Side-chain preferences of a minibinder against a Thalassobacillus transposase family protein

A lone tyrosine stands out in the site considered here, as the only aromatic residue on a surface of beta strands that combines aliphatic side chains with acidic and basic ones. The target is a transposase family protein from a species of Thalassobacillus, and the binder is a helical miniprotein of 85 residues. All structures and binding outcomes are computed predictions, not measurements.

Target sequence: MKKGVLAMFSHSLNYKPIEGMNILSLTETEEDIEVIAEMKEKTAKCPTCHEVTDKRHSRYPRLVRDLPINGKTVSLLLMTRKWFCHTAGCEVKVFTERVEGVAPYQRKTNRLQELLHELAFSMSAKAAERISHTLGTPTSHDTFLYFIRSTSTDTS

Starting binder sequence: MSEEFLNKAREVLRVREEVAKNPLSKEIQEEYKKLIKELKEEYEELKKEEGENLGVEGFIREQEIFLRIAIRLRKILEEEERENQ

Here is the predicted structure of the unmutated complex.
């Protein structure tokens, strides 16, 4: 199969990557859309000394859930990179790039979390569960209750 | 949930980390696949005693998705190695 034909099918699915990402692979199964992506930037800025580095340390694939498409769950495998900071005098030797739209250690993109929060605060947890299934991002009513409880401050 | 099931789930997660660290290793991917299969078999026994557990089913589905994507990533990286850059 030619790469051009695969890219054409990917555009018909209308997946919009998170800003700053290159899509390395997009495939569709009957129930899922599976994406492999990495950040476009070939450099990174050290969070401590702010100097730019192009010296890669390692990559670590990180699986996150993204907004569904056409009733199918979207799973994003993000090739997260670590970088060397070789700046003399800097306390940091290795750092992890920041990915806008995906918080550290989160299993969902920010945009998916925003959708689920809207459902949690707009309807009953049971209705949110049903709708999340229809949309293609199945989420239990207990998870929606957790969102409500964890968003509450002193009166929970 | 049985101690046997939890031990198997922990082993699945341990090997998943090895898959992530070694994206070119077909051998580690096959080990992960085998452990997922074993975890599913353990869940079928647990389900007979305790009924359906949608959280466990979701966990297993996530491992299956990660394995599929990991296999595809390996093929992409193998292709990159064959191509002169």

At the start, the binder's first helix meets target Tyr60 and Pro61, while its third helix lies across the strands. Each candidate is made from, and compared with, the best design so far, called the reference.

1. The first candidate has methionine in place of Glu17 and phenylalanine in place of both Glu62 and binder Leu77. Glu17 hydrogen-bonds to target Tyr60, while the other two only graze target Leu63 and Arg59, respectively. This variant's predicted affinity sinks far below the reference. No reliable bound arrangement emerges, and although losing the hydrogen bond may contribute, no single substitution can be blamed.

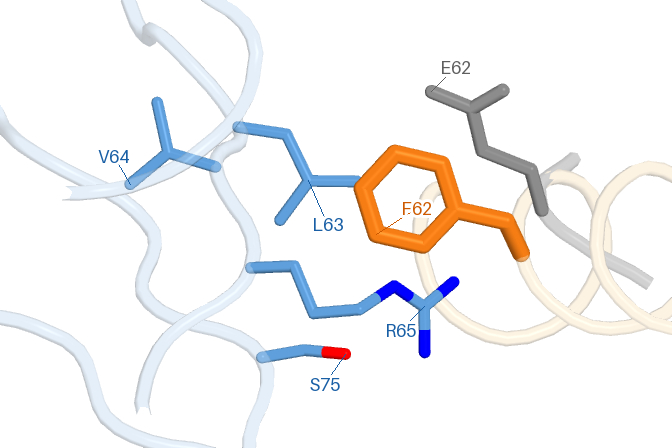
Phenylalanine in place of Glu62, with the old side chain gray, the new one orange, and target Leu63, Val64, Arg65 and Ser75 blue. Dashes in these pictures mark polar contacts in a single prediction; some don't hold up in repeat predictions, and the text doesn't count them.

2. Binder Ala20, in the first helix, rests against target Tyr60 and Pro61. Introducing phenylalanine in its place brings a decline in predicted binding. The ring reaches target Pro61, Leu63 and Leu77, but binder Glu17 loses its hydrogen bond, and binder Phe66 and Leu73 lose part of their packing. Binder Arg61 gains a hydrogen bond to target Thr73, while binder Arg16 comes near the like charge of target Arg107. The added bulk seems to unsettle the surrounding interface.

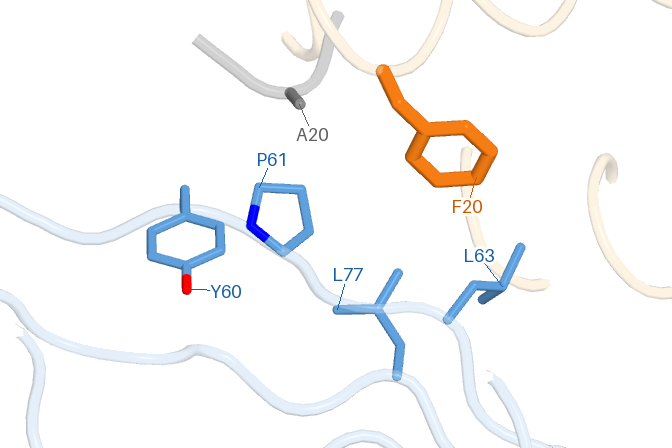
Phenylalanine in place of Ala20, with target Tyr60, Pro61, Leu63 and Leu77.

3. Glutamate in place of Leu73 changes a third-helix residue that lies against target Ile36 and Met79. In this model, the substitution appears to leave the binder far worse at binding the target. The complex is too uncertain for contacts to be read, but a carboxylate would presumably give up water on this nonpolar patch without finding a compensating partner.

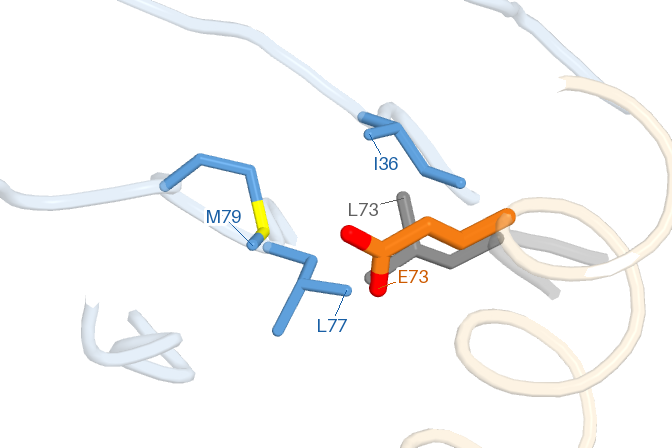
Glutamate in place of Leu73, with target Ile36, Leu77 and Met79.

4. This candidate has tyrosine in place of Arg68, which forms salt bridges from the third helix to target Asp32 and Glu34. Its computed affinity falls far below the reference. The binder cannot be placed with confidence, plausibly because a neutral ring cannot supply the charge pairing that arginine offers these acids.

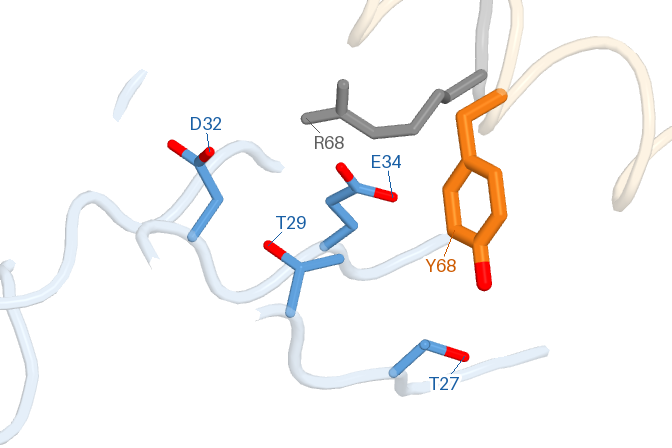
Tyrosine in place of Arg68, with target Thr27, Thr29, Asp32 and Glu34.

5. Glutamate in place of Arg68 reverses the charge that pairs with target Asp32 and Glu34. What follows is a steep decline in predicted binding, again without a dependable pose. Repulsion is likely, but since neutral tyrosine also fares badly, the loss of arginine's salt bridges is the simpler explanation for both results.

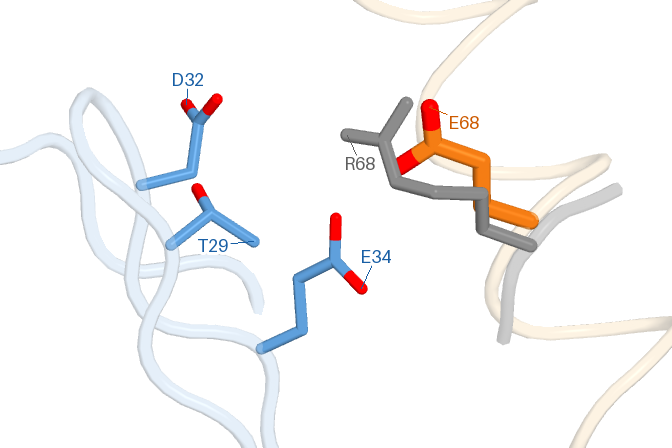
Glutamate in place of Arg68, with target Thr29, Asp32 and Glu34.

6. Proline in place of Leu54 alters a residue early in the third helix that has no lasting contact with the target. In the model, this appears to leave the binder better at binding, and the candidate becomes the reference. Pro54 also stays clear of the target, although binder Leu73 gains packing against target Leu77. Proline often suits the first turn of a helix, so an indirect effect on the helix's position is possible.

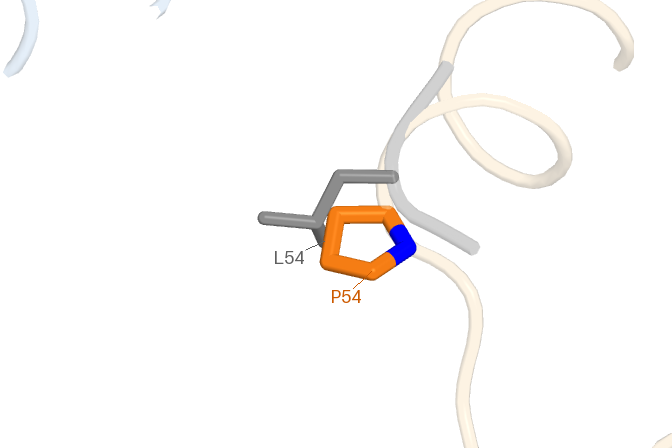
Proline in place of Leu54, with no target residue near enough to be drawn.

7. This candidate combines methionine in place of Glu42 and lysine in place of Glu49, both in the second helix, with serine in place of Ala70 in the third. None of the original residues steadily touches the target. Predicted affinity rises above the reference, and all three substitutions are carried forward. The new residues make no steady contact either, so the interface does not explain the gain, and the credit cannot be divided.

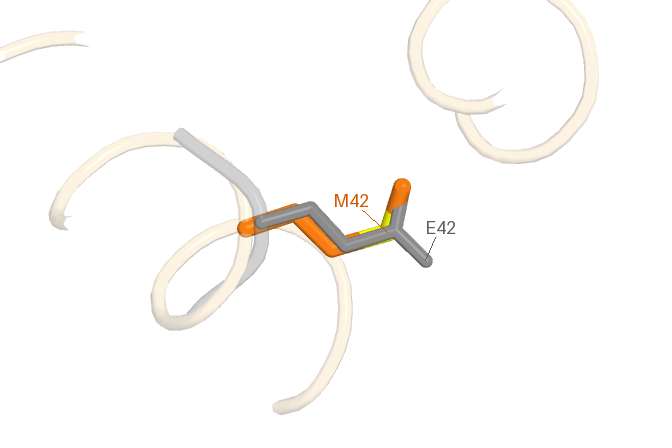
Methionine in place of Glu42, with no target residue within drawing range.

8. Binder Val15 sits in the first helix without engaging the target. Putting leucine in its place yields no real shift in predicted binding, and valine is retained. Leucine likewise finds no target partner, as might be expected of a conservative exchange outside the interface.

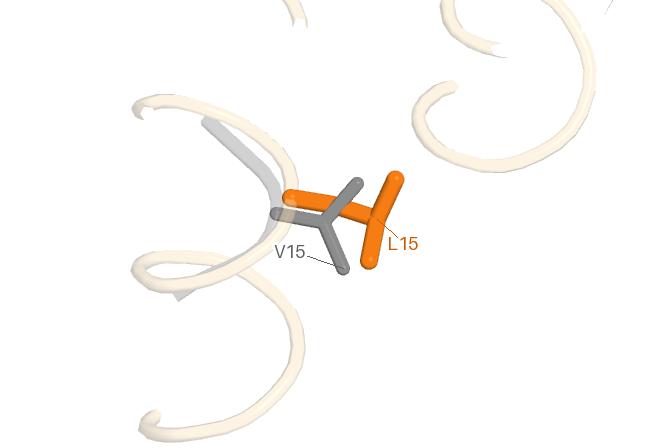
Leucine in place of Val15, with no target residue close enough to show.

9. Aspartate in place of Glu17 shortens a side chain that both hydrogen-bonds to target Tyr60 and leans against it. As modelled, the binder appears no better or worse at binding, and glutamate stays. Aspartate preserves both interactions, which suggests that a carboxylate at either length can serve the tyrosine.

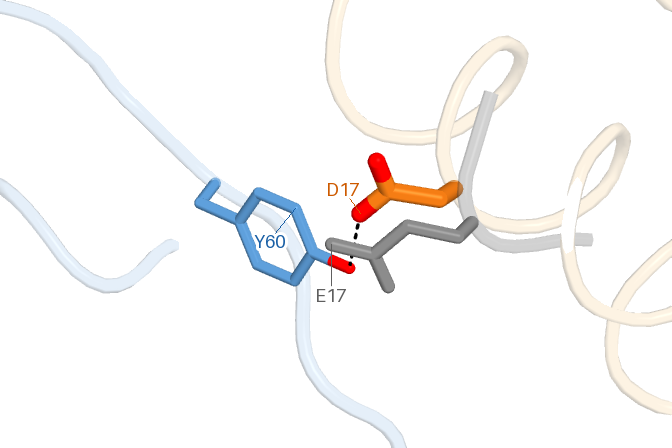
Aspartate in place of Glu17, with target Tyr60.

10. Here tyrosine stands in place of Glu62, a third-helix residue that only brushes target Leu63. The variant's expected affinity drops below the reference. Tyrosine packs against Leu63 and hydrogen-bonds to its backbone, but binder Ile65 loses contact with target Asp32. That loss, or the removal of a negative charge, may outweigh the local gains.

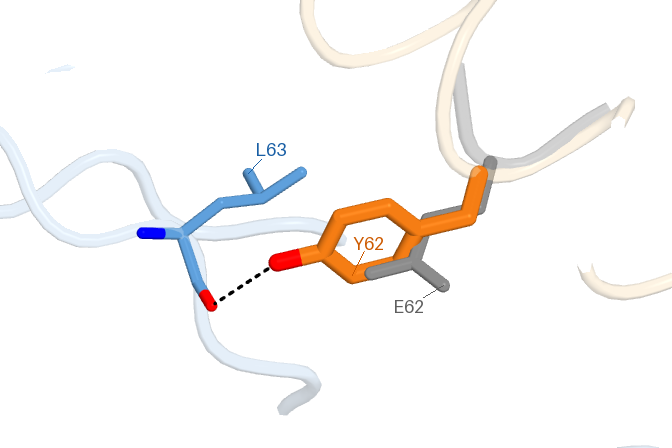
Tyrosine in place of Glu62, with target Leu63.

11. This candidate has histidine in place of Arg16, lysine in place of Arg61 and tyrosine in place of Phe66. In the reference, Arg16 lightly touches target Leu63, Arg61 forms salt bridges with target Glu31 and Asp32, and Phe66 covers target Leu63 and Leu77. Introducing the three together gives a decline in computed binding. His16 has no steady contact, Lys61 and Tyr66 keep their predecessors' partners, and binder Glu62 gains a salt bridge to target Arg107. These contacts neither explain the decline clearly nor single out a substitution.

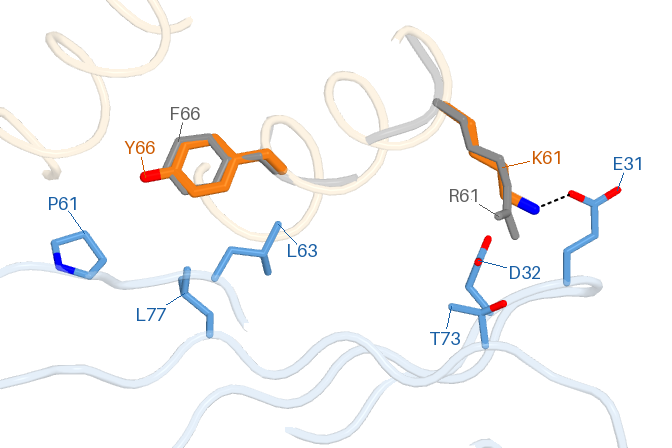
Tyrosine in place of Phe66 and lysine in place of Arg61, with target Glu31, Asp32, Pro61, Leu63, Thr73 and Leu77.

12. Methionine in place of Ile69 changes a central third-helix residue that sits on target Glu34, Ile36 and Leu77. In this model, the substitution appears to make the binder better at binding, and it enters the reference. Methionine keeps target Glu34 and Leu77 while trading Ile36 for Val35 and Ser75. A side chain without isoleucine's branch next to the backbone may settle more easily against these strands.

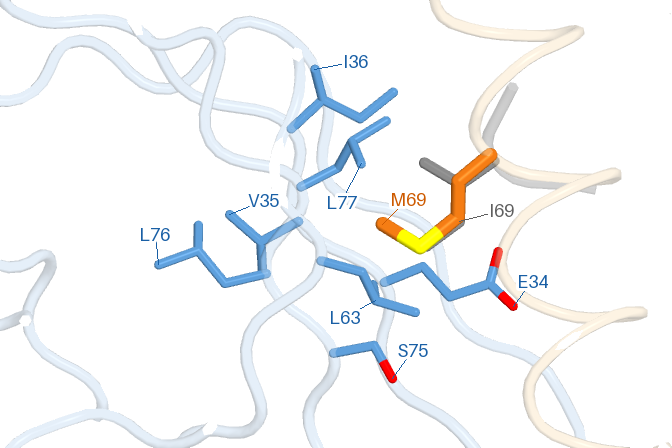
Methionine in place of Ile69, with target residues including Glu34, Val35, Ile36, Ser75 and Leu77.

13. Asparagine in place of Met69 puts a small polar group where methionine meets target Glu34, Val35, Ser75 and Leu77. Predicted affinity stays about level with the reference, which keeps methionine. Asparagine lies against target Glu34 and Leu77 and hydrogen-bonds to the former. Elsewhere, binder Ile65 gains contact with target Leu63, while binder Ala20 and Arg72 part from target Pro61 and Ile36, respectively. The hydrogen bond may offset the reduced packing, and the position evidently need not be hydrophobic.

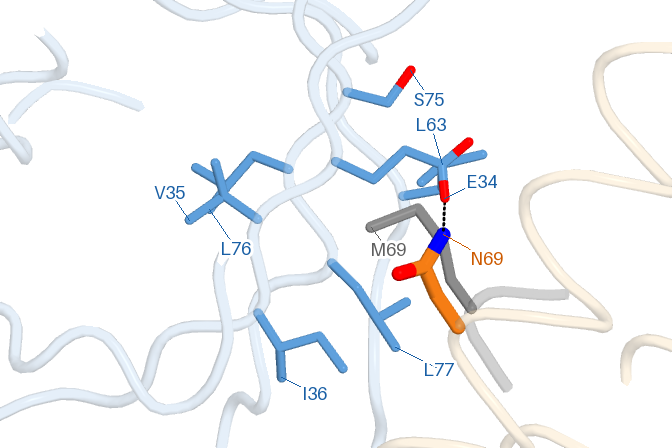
Asparagine in place of Met69, with target residues including Glu34, Val35, Ser75 and Leu77.

14. Binder Arg72, in the third helix, lies along target Thr27 and Ile36. With phenylalanine in its place, the result is a decline in modelled binding. The ring only skims Ile36, and binder Ala20 loses its contact with target Pro61. Arginine's long, flexible chain probably follows this partly polar surface better than a rigid ring can.

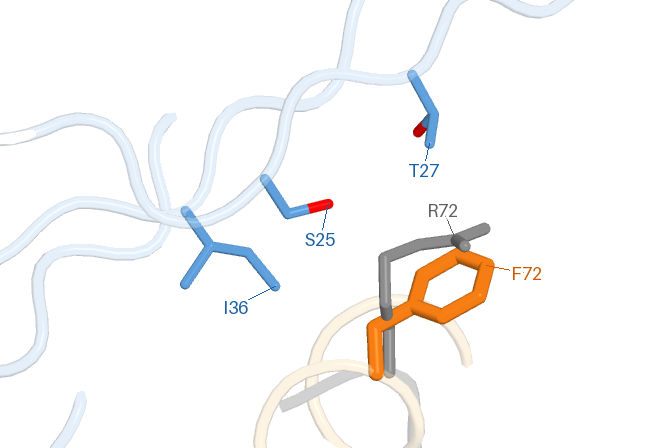
Phenylalanine in place of Arg72, with target Ser25, Thr27 and Ile36.

15. Tryptophan in place of Met69 brings an indole ring to the position facing target Glu34, Val35, Ser75 and Leu77. In the prediction, this leaves the binder far worse at binding. No trustworthy complex is obtained, but since isoleucine, methionine and asparagine are all accommodated, excess bulk is the likely cause.

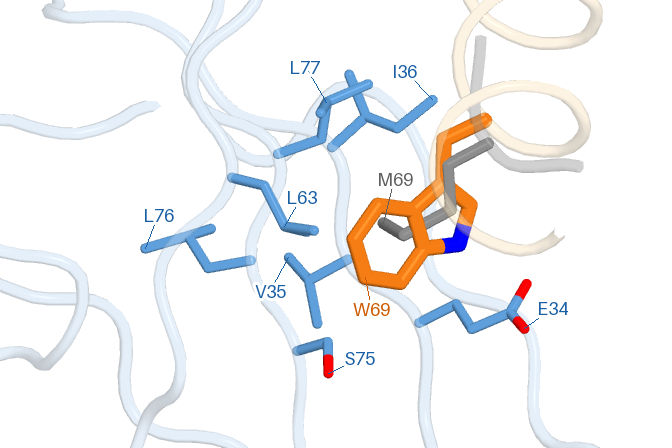
Tryptophan in place of Met69, with target residues including Glu34, Val35, Ser75 and Leu77.

16. This candidate carries methionine in place of Arg16, leucine in place of Ala20 and tyrosine in place of Met69. Arg16 just reaches target Leu63, Ala20 rests on target Tyr60 and Pro61, and Met69 contacts target Glu34, Val35, Ser75 and Leu77. The variant's predicted affinity sinks far below the reference, and its placement on the target is unresolved. Crowding at positions 20 and 69 would agree with the earlier single substitutions, although no cause is isolated here.

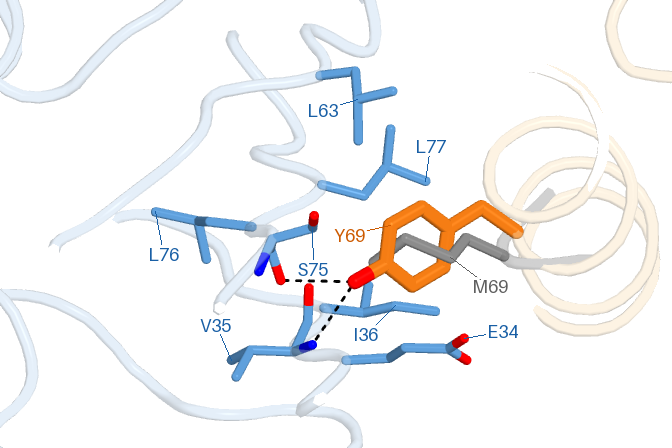
Tyrosine in place of Met69, with target residues including Glu34, Val35, Ser75 and Leu77.

The best design overall is candidate 12, which carries Met42, Lys49, Pro54, Met69 and Ser70. Its interface is modelled with confidence, and it is predicted to bind far better than the starting design.

Final binder sequence: MSEEFLNKAREVLRVREEVAKNPLSKEIQEEYKKLIKELKEMYEELKKKEGENPGVEGFIREQEIFLRMSIRLRKILEEEERENQ

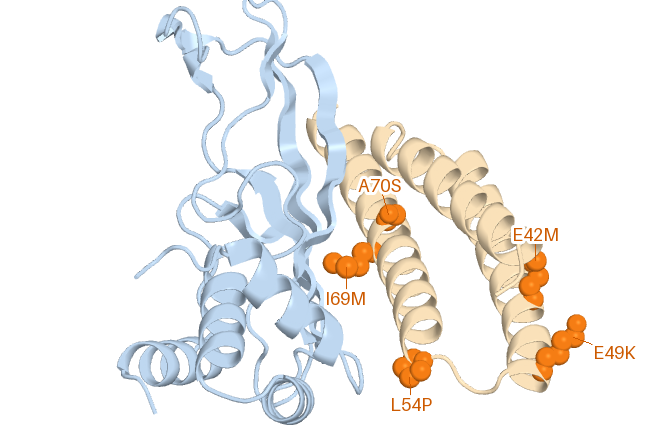
The whole final complex, with the target pale blue, the binder pale orange and the side chains that differ from the start as orange spheres.

Against this target, the predictions favor a helix with a largely nonpolar center and charged margins. Binder Phe66 and Leu73 cover the patch formed by target Ile36, Pro61, Leu63, Leu77 and Met79, and binder Ile76 and Leu77 extend the packing to target Leu24 and Met79. Position 69 does best with a moderately sized side chain, either methionine or asparagine. At the margins, arginine is favored at position 68, facing target Glu34, and at position 72, along target Thr27 and Ile36. Further salt bridges join binder Arg61 to target Glu31 and Asp32, binder Glu62 to target Arg107, and binder Glu80 to target Arg59, although their separate contributions are not established. On the first helix, target Tyr60 is well served by either acid at position 17 and a small residue at position 20, with binder Lys21 alongside.

The predictions disfavor aromatic rings at binder positions 20, 62, 69 and 72, a negative charge at 73, and loss of the positive charge at 68. Substitutions outside the interface can help for reasons the contacts leave unclear. Within it, the favored side chains fit the available space and preserve their neighbors' contacts.